# Shaping a nanobody against an NlpC/P60 domain

The target, from an NlpC/P60 domain-containing protein: MKYDDLLNVPFKKFGRDKSGFDCYGVVMECCKRAGTPLKDLYGGIVDLPAESVNDYISGGLNVRQIEEPKIGALIYSIYHGNTHVGYIVERGKVLHATMDKGVKISPLAVMKPIAYYEVINESDTL

The starting binder, a nanobody (VHH): QVQLQESGGGLVQAGESLRLSCAASGGTISNYPMGWFRQAPGKEREFVASISASGGFTYAMDFVKGRFTISRDNSKNTLYLQMNSLKPEDTAVYYCAASLYPFMDTGEEFYDYWGQGTQVTVSS

A model of the two together, with the target as the first chain:
Amino acid sequence: MKYDDLLNVPFKKFGRDKSGFDCYGVVMECCKRAGTPLKDLYGGIVDLPAESVNDYISGGLNVRQIEEPKIGALIYSIYHGNTHVGYIVERGKVLHATMDKGVKISPLAVMKPIAYYEVINESDTL
Amino acid sequence: QVQLQESGGGLVQAGESLRLSCAASGGTISNYPMGWFRQAPGKEREFVASISASGGFTYAMDFVKGRFTISRDNSKNTLYLQMNSLKPEDTAVYYCAASLYPFMDTGEEFYDYWGQGTQVTVSS
Repeated sequence: MKYDDLLNVPFKKFGRDKSGFDCYGVVMECCKRAGTPLKDLYGGIVDLPAESVNDYISGGLNVRQIEEPKIGALIYSIYHGNTHVGYIVERGKVLHATMDKGVKISPLAVMKPIAYYEVINESDTL
Repeated sequence: QVQLQESGGGLVQAGESLRLSCAASGGTISNYPMGWFRQAPGKEREFVASISASGGFTYAMDFVKGRFTISRDNSKNTLYLQMNSLKPEDTAVYYCAASLYPFMDTGEEFYDYWGQGTQVTVSS
């Protein structure tokens, strides 16, 4: 998917468009552009990674954990004391929103992800 | 709406311990990451420690690491800060905070619910 216009968008808590994104919001935008929309379920999401499949399903989050990184996957990582998500836009490259720099690309290896996820289709609405 | 109320602050001597509590009402906190912040007189509010919604991950700033322990008891809807080996530099108003997202963050603008604060004063 195309992402060049997302770069340098400022960080905005609850931000969901180019006036500002938070870390989840920019990942949602990437997923939307890729044709696999990610649900905006705040308050129903617990720790990523969850300790069981039921935690994901009970929270209504439309992802599944995968073993290996791939283009279009989500990462879950710790970034300067922050738990964080990003979107793999190219091999070894993660697009994510940071509070101090806005939307940027970082090397996957530097992000040190602890888990990877893929977005699954919303079966209840299709 | 979740409302947060801190307790356990007070005046102590350097080297002593305090345990702060943050009771939540108006909702369950088990879905929310939480944190402790502090503000000394004439200074900006600063991040101290945070804990994930499940309690499985914690983070603390280096200036309190090894002395302060953040924990939570979701069955009691309560967040804790155990403060050991207190120093005069730890004198501040301590605030608990909760985020609506599952992600932890050190920035205060990331937190949506705040307590009123509790004073901790450490004398030499």

The site on the target is largely made of loops, which supply Phe11, Lys13, Phe14, Asp22, much of the stretch from Leu41 to Ala50, Gly81 and Met99. Helical residues Cys23 and Tyr24 join them, as do strand residues Tyr76, Ile78, Asn82 to Val85 and Ile114.

Every structure and outcome here comes from computed models of the complex, and nothing is measured. Numbering is sequential along each chain, without an antibody scheme, and CDR1 to CDR3 are the nanobody's variable loops. Each candidate is built on and compared with the working design, the best so far. At first this is the starting nanobody, which the models cannot place reliably on the target.

## 1. Y111L

The binder's Tyr111, in CDR3, has no known partner. What happens when leucine replaces its aromatic ring?

Result: The calculation disfavors the change. The binder's placement stays uncertain, so no contact explains the loss.

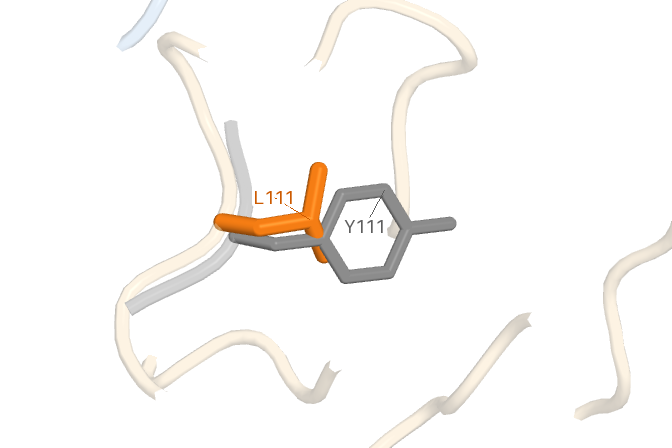
Y111L, with the old binder overlaid on the new pose, the old side chain gray and the new one orange; target residues, blue in close-ups, are too distant to appear here. Here and below, any dashes link polar atoms that lie close in one sampled model; the text follows the consensus of the predictions, so the two can differ.

## 2. D112Y

Its CDR3 neighbor Asp112 also lacks assignable contacts. How does trading a negative charge for tyrosine fare?

Result: This candidate is disfavored, and it finds no dependable position on the target.

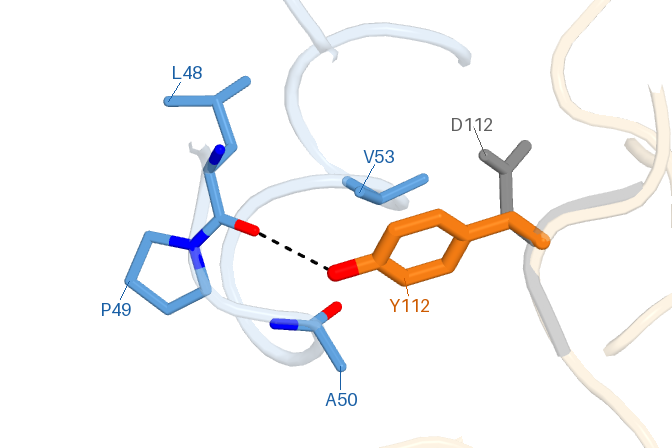
D112Y, with target Leu48, Pro49, Ala50 and Val53.

## 3. Y59N

In the binder's CDR2, the partners of Tyr59 are unknown. Does a smaller, polar asparagine suit the position?

Result: Asparagine is disfavored by the calculation. The complex remains too uncertain to show why.

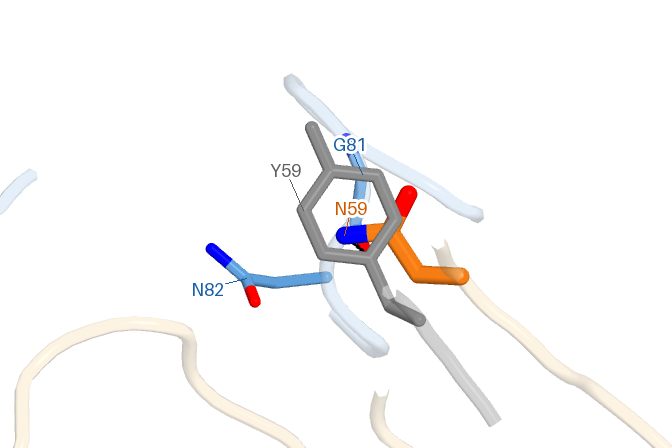
Y59N, with target Gly81 and Asn82.

## 4. Y59D

What if the same unplaced Tyr59 becomes a negatively charged aspartate?

Result: The calculation disfavors this too, again without a trustworthy arrangement. Neither small polar residue improves on the ring.

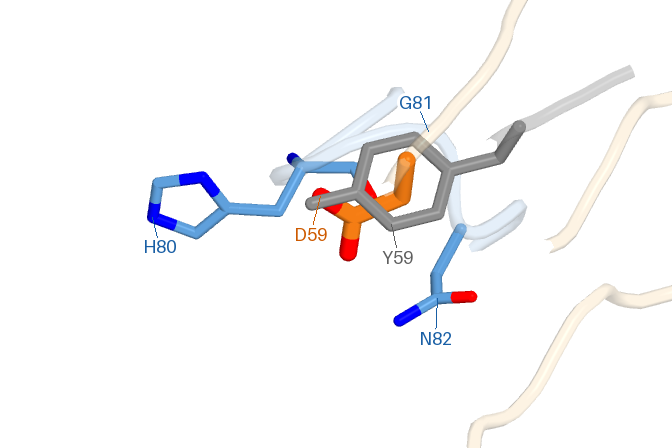
Y59D, with target His80, Gly81 and Asn82.

## 5. S30W/M104L

Neither Ser30 in the binder's CDR1 nor Met104 in its CDR3 has a defined contact. What do a bulky tryptophan and a branched leucine do together?

Result: The pair is disfavored. Placement is still unresolved, and the two effects cannot be separated.

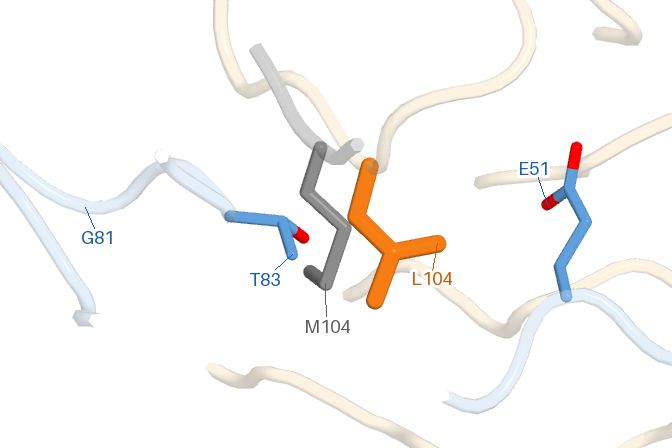
M104L, with target Glu51, Gly81 and Thr83.

## 6. F103V/D105L

The binder's Phe103 and Asp105, both in CDR3, have no established partners. How does it fare with valine for the ring and leucine for the charge?

Result: The calculation disfavors the combination. No reliable complex emerges, and either change could be responsible.

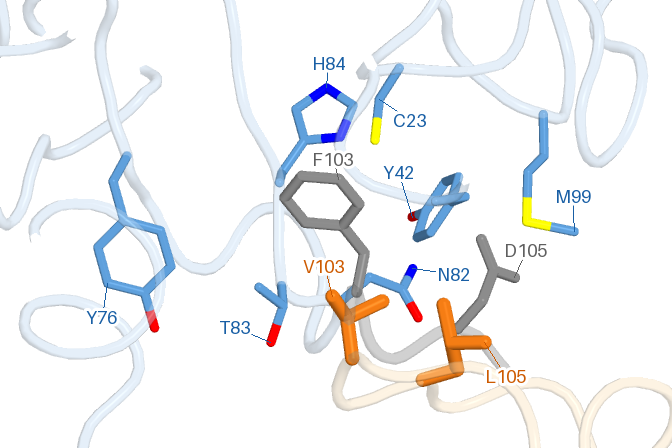
F103V/D105L, with target residues including Cys23, Asn82, Thr83, His84 and Met99.

## 7. F110W

Contacts are likewise undefined for the binder's Phe110 in CDR3. What comes of enlarging it to tryptophan?

Result: The larger ring is disfavored, and the binder remains unsettled. The starting sequence is still the working design.

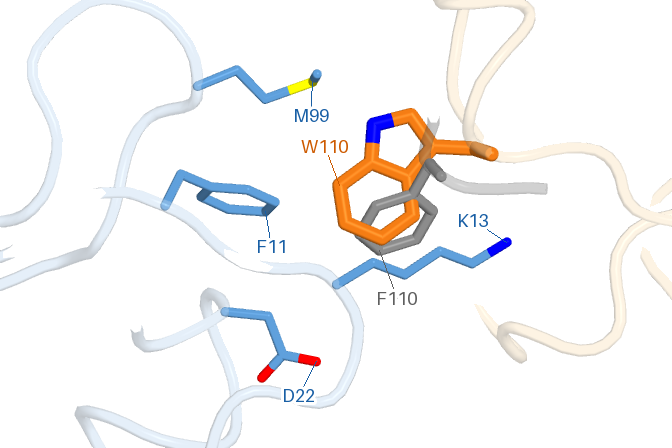
F110W, with target Phe11, Lys13, Asp22 and Met99.

## 8. D105Q

Suppose the binder's Asp105, still without a known partner, changes alone. What does a longer, neutral glutamine do?

Result: The calculation strongly favors it, and D105Q enters the working design. The binder now takes a well-defined position, with Gln105 against target Asn82. Plausibly, an amide suits this polar neighbor while avoiding the cost of partly burying a charge.

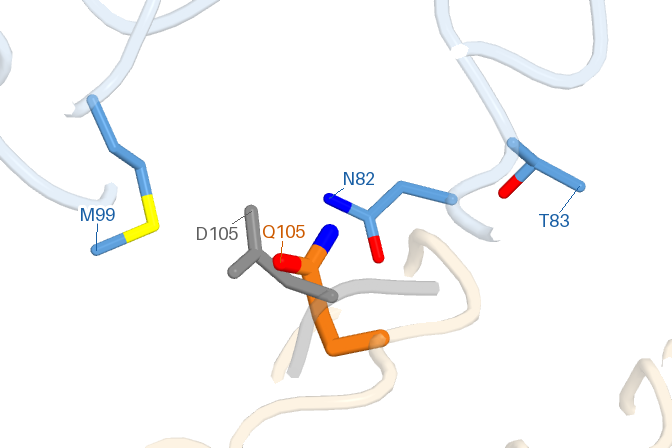
D105Q, with target Asn82, Thr83 and Met99.

## 9. Y101F

The binder's Tyr101, in CDR3, rests against target Lys13, Phe14 and Asp22 and hydrogen-bonds to Asp22. What happens when phenylalanine keeps the ring but drops the hydroxyl?

Result: The change is disfavored. Phe101 keeps the same neighbors but loses the hydrogen bond, and binder Pro102 loses contact with target Ile45. The hydroxyl probably matters as a donor to the acidic Asp22.

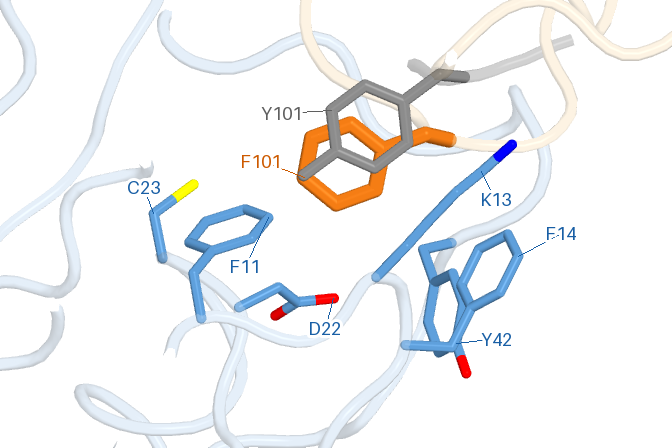
Y101F, with target residues including Lys13, Phe14 and Asp22.

## 10. G56R/G107N

The binder's Gly56 in CDR2 and Gly107 in CDR3 make no consistent contact with the target. What follows from giving them arginine and asparagine side chains?

Result: The pair is favored by the calculation, and both changes are kept. Asn107 just grazes target Met99, while Arg56 shows no lasting contact in this candidate. These contacts explain little, and neither change can take the credit alone.

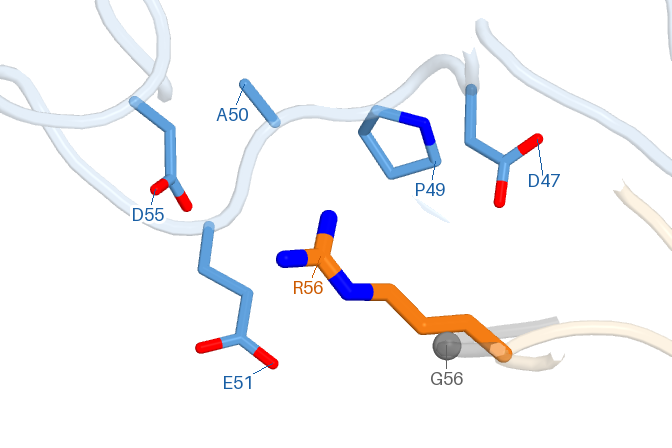
G56R, with target Asp47, Pro49, Ala50, Glu51 and Asp55.

## 11. P33N

Pro33, in the binder's CDR1, has no regular target partner. How does a more flexible, polar asparagine compare?

Result: The calculation favors P33N, which joins the working design. Asn33 only brushes target Ile45, but binder Pro102 exchanges its contact with target Tyr42 for Leu41 and Gly44, and gains a backbone-to-backbone hydrogen bond with target Val46. The benefit may therefore be indirect, through a better seating of CDR3.

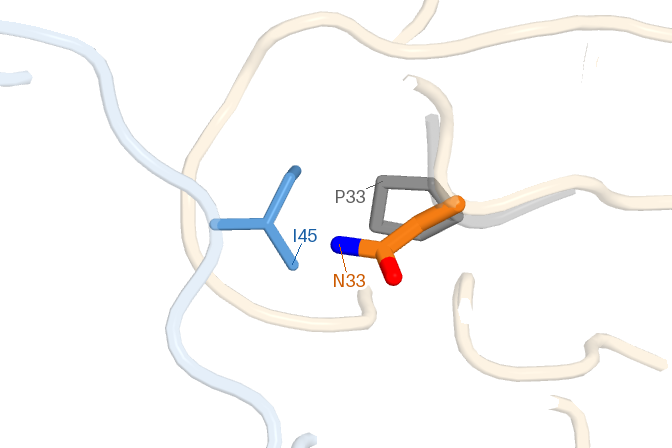
P33N, with target Ile45.

## 12. Y32L

Next door in CDR1, the binder's Tyr32 makes no persistent target contact. What does leucine do here?

Result: The calculation finds little to choose between them, so Tyr32 stays. Leu32 lightly meets target Ile45, while binder Phe103 loses contact with target Val46. These shifts may offset each other.

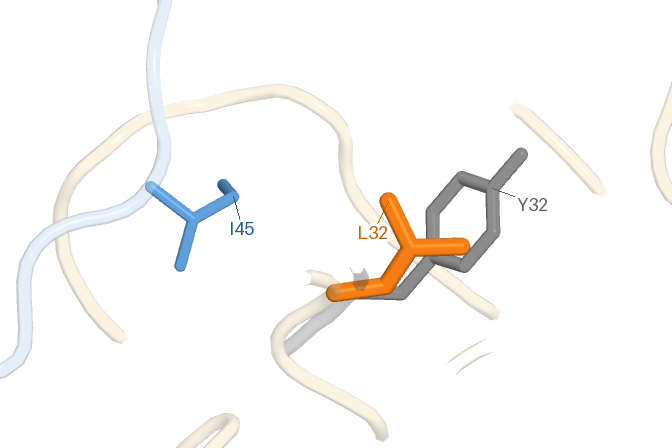
Y32L, with target Ile45.

## 13. Y101H

The binder's Tyr101 still lies against target Lys13, Phe14 and Asp22, hydrogen-bonding to the last. Can histidine, a smaller ring that also forms hydrogen bonds, serve there?

Result: It is strongly disfavored, and the binder can no longer be placed reliably. Taken with Y101F, this suggests that the position needs both tyrosine's broad ring and the reach of its hydroxyl.

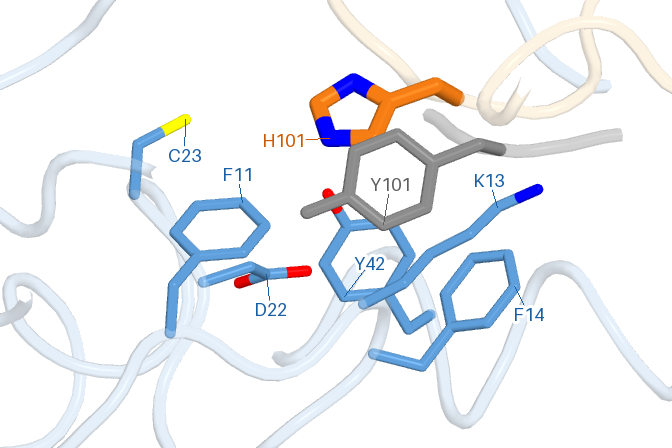
Y101H, with target residues including Lys13, Phe14 and Asp22.

## 14. Y32L/Y59F

The binder's Tyr32 has no stable partner, while its Tyr59 lies against target Gly81. What if they become leucine and phenylalanine?

Result: The pair is neither clearly favored nor disfavored, and the working design stands. Leu32 makes no consistent contact, Phe59 still meets Gly81, and binder Phe103 gains contact with target Leu41. The hydroxyl at 59 appears dispensable.

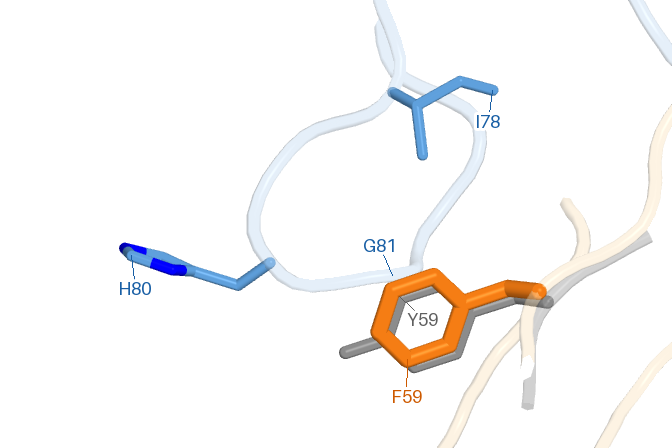
Y59F, with target Ile78, His80 and Gly81.

## 15. S50E

Ser50, in the binder's CDR2, only skims target Gly81. How does a longer, negatively charged glutamate fare?

Result: Glutamate is disfavored by the calculation, despite new contacts. Binder Glu50 and Phe57 now press against target Gly81, binder Tyr59 reaches target His80, and binder Thr106 hydrogen-bonds to target Asn82. However, Phe57 leaves target Tyr76, and binder Pro102 leaves target Leu41 and Gly44. That lost packing, or a charge crowded into the interface, may outweigh the gains.

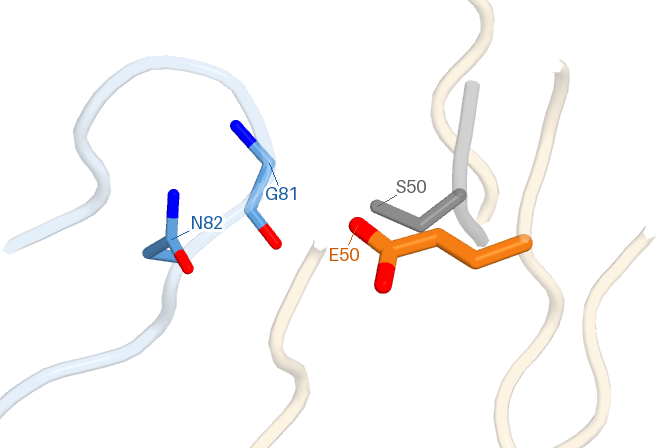
S50E, with target Gly81 and Asn82.

## 16. Q105I

The binder's Gln105 sits against target Asn82. What happens with a branched, hydrophobic isoleucine in this CDR3 position?

Result: The calculation disfavors it. Ile105 touches target Met99 as well as Asn82, but binder Tyr101 loses its packing against target Asp22. A flexible, uncharged polar side chain seems to fit better, perhaps because branching near the backbone disturbs the loop.

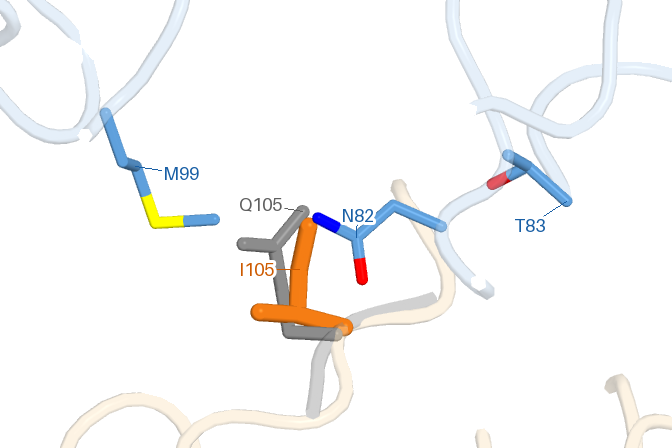
Q105I, with target Asn82, Thr83 and Met99.

## 17. F110V

The binder's Phe110, in CDR3, nestles among target Phe11, Lys13 and Met99. How does a smaller hydrophobic residue, valine, compare?

Result: Valine is disfavored. It keeps only the Lys13 contact, and a new salt bridge from binder Asp112 to that lysine does not compensate. Valine is probably too short to span the patch between Phe11 and Met99. Size alone may not suffice, since tryptophan is also disfavored, though in the unplaced starting design.

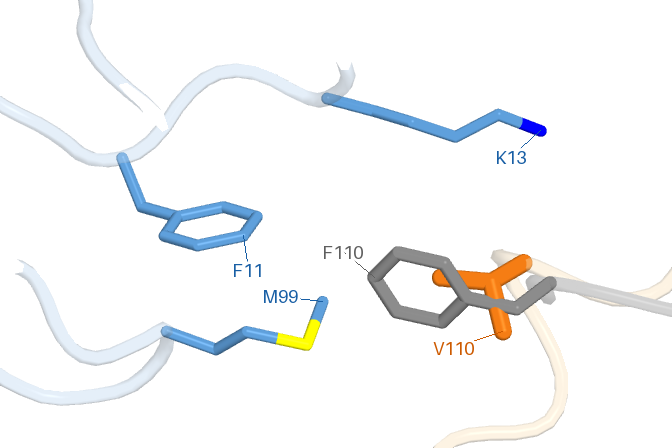
F110V, with target Phe11, Lys13 and Met99.

## What this target wants

The best design overall is candidate 11, carrying P33N/G56R/D105Q/G107N: QVQLQESGGGLVQAGESLRLSCAASGGTISNYNMGWFRQAPGKEREFVASISASGRFTYAMDFVKGRFTISRDNSKNTLYLQMNSLKPEDTAVYYCAASLYPFMQTNEEFYDYWGQGTQVTVSS

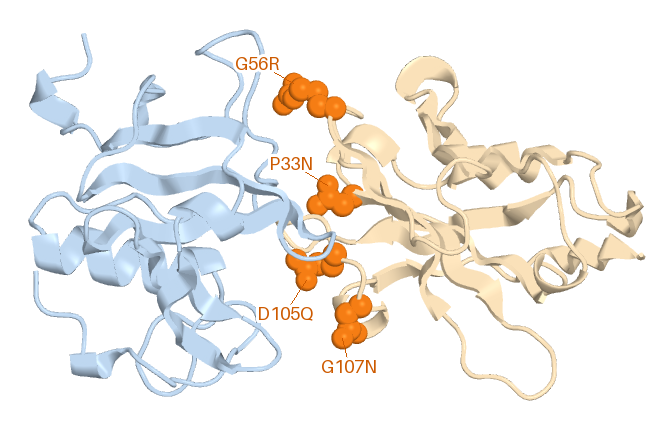
The final complex, with the target pale blue, the binder pale orange and side chains that differ from the start as orange spheres.

The calculation strongly favors this design over the start and models its interface with confidence. CDR3 carries most of that interface. The predictions favor tyrosine at binder position 101, with its ring against target Lys13 and Phe14 and a hydrogen bond to Asp22. They favor neutral, polar glutamine at 105 beside target Asn82, and phenylalanine at 110 across target Phe11, Lys13 and Met99. In the same loop, Phe103 lies among target Cys23, Tyr24, Val46 and Thr83 to Val85, while Pro102 and Met104 form backbone hydrogen bonds with target Val46 and Thr83, respectively.

CDR2 supplies a second patch. In the final model, binder Ser52, Ser54 and Arg56 hydrogen-bond to target Asp47, and Arg56 adds a salt bridge, suggesting a place for donors and positive charge. Binder Phe57, never varied, covers a largely hydrophobic surface that includes target Leu48, Pro49, Tyr76, Ile78 and Ile114. Either tyrosine or phenylalanine appears acceptable at binder position 59. The predictions also favor Asn33, possibly for its effect on CDR3, and Asn107 beside target Met99, although Asn107 and Arg56 are tested only together.

On the binder, the predictions favor avoiding histidine or phenylalanine at 101, aspartate or isoleucine at 105, valine at 110 and glutamate at 50. As the last three of these substitutions show, a new contact need not improve predicted binding when existing packing is lost along the way.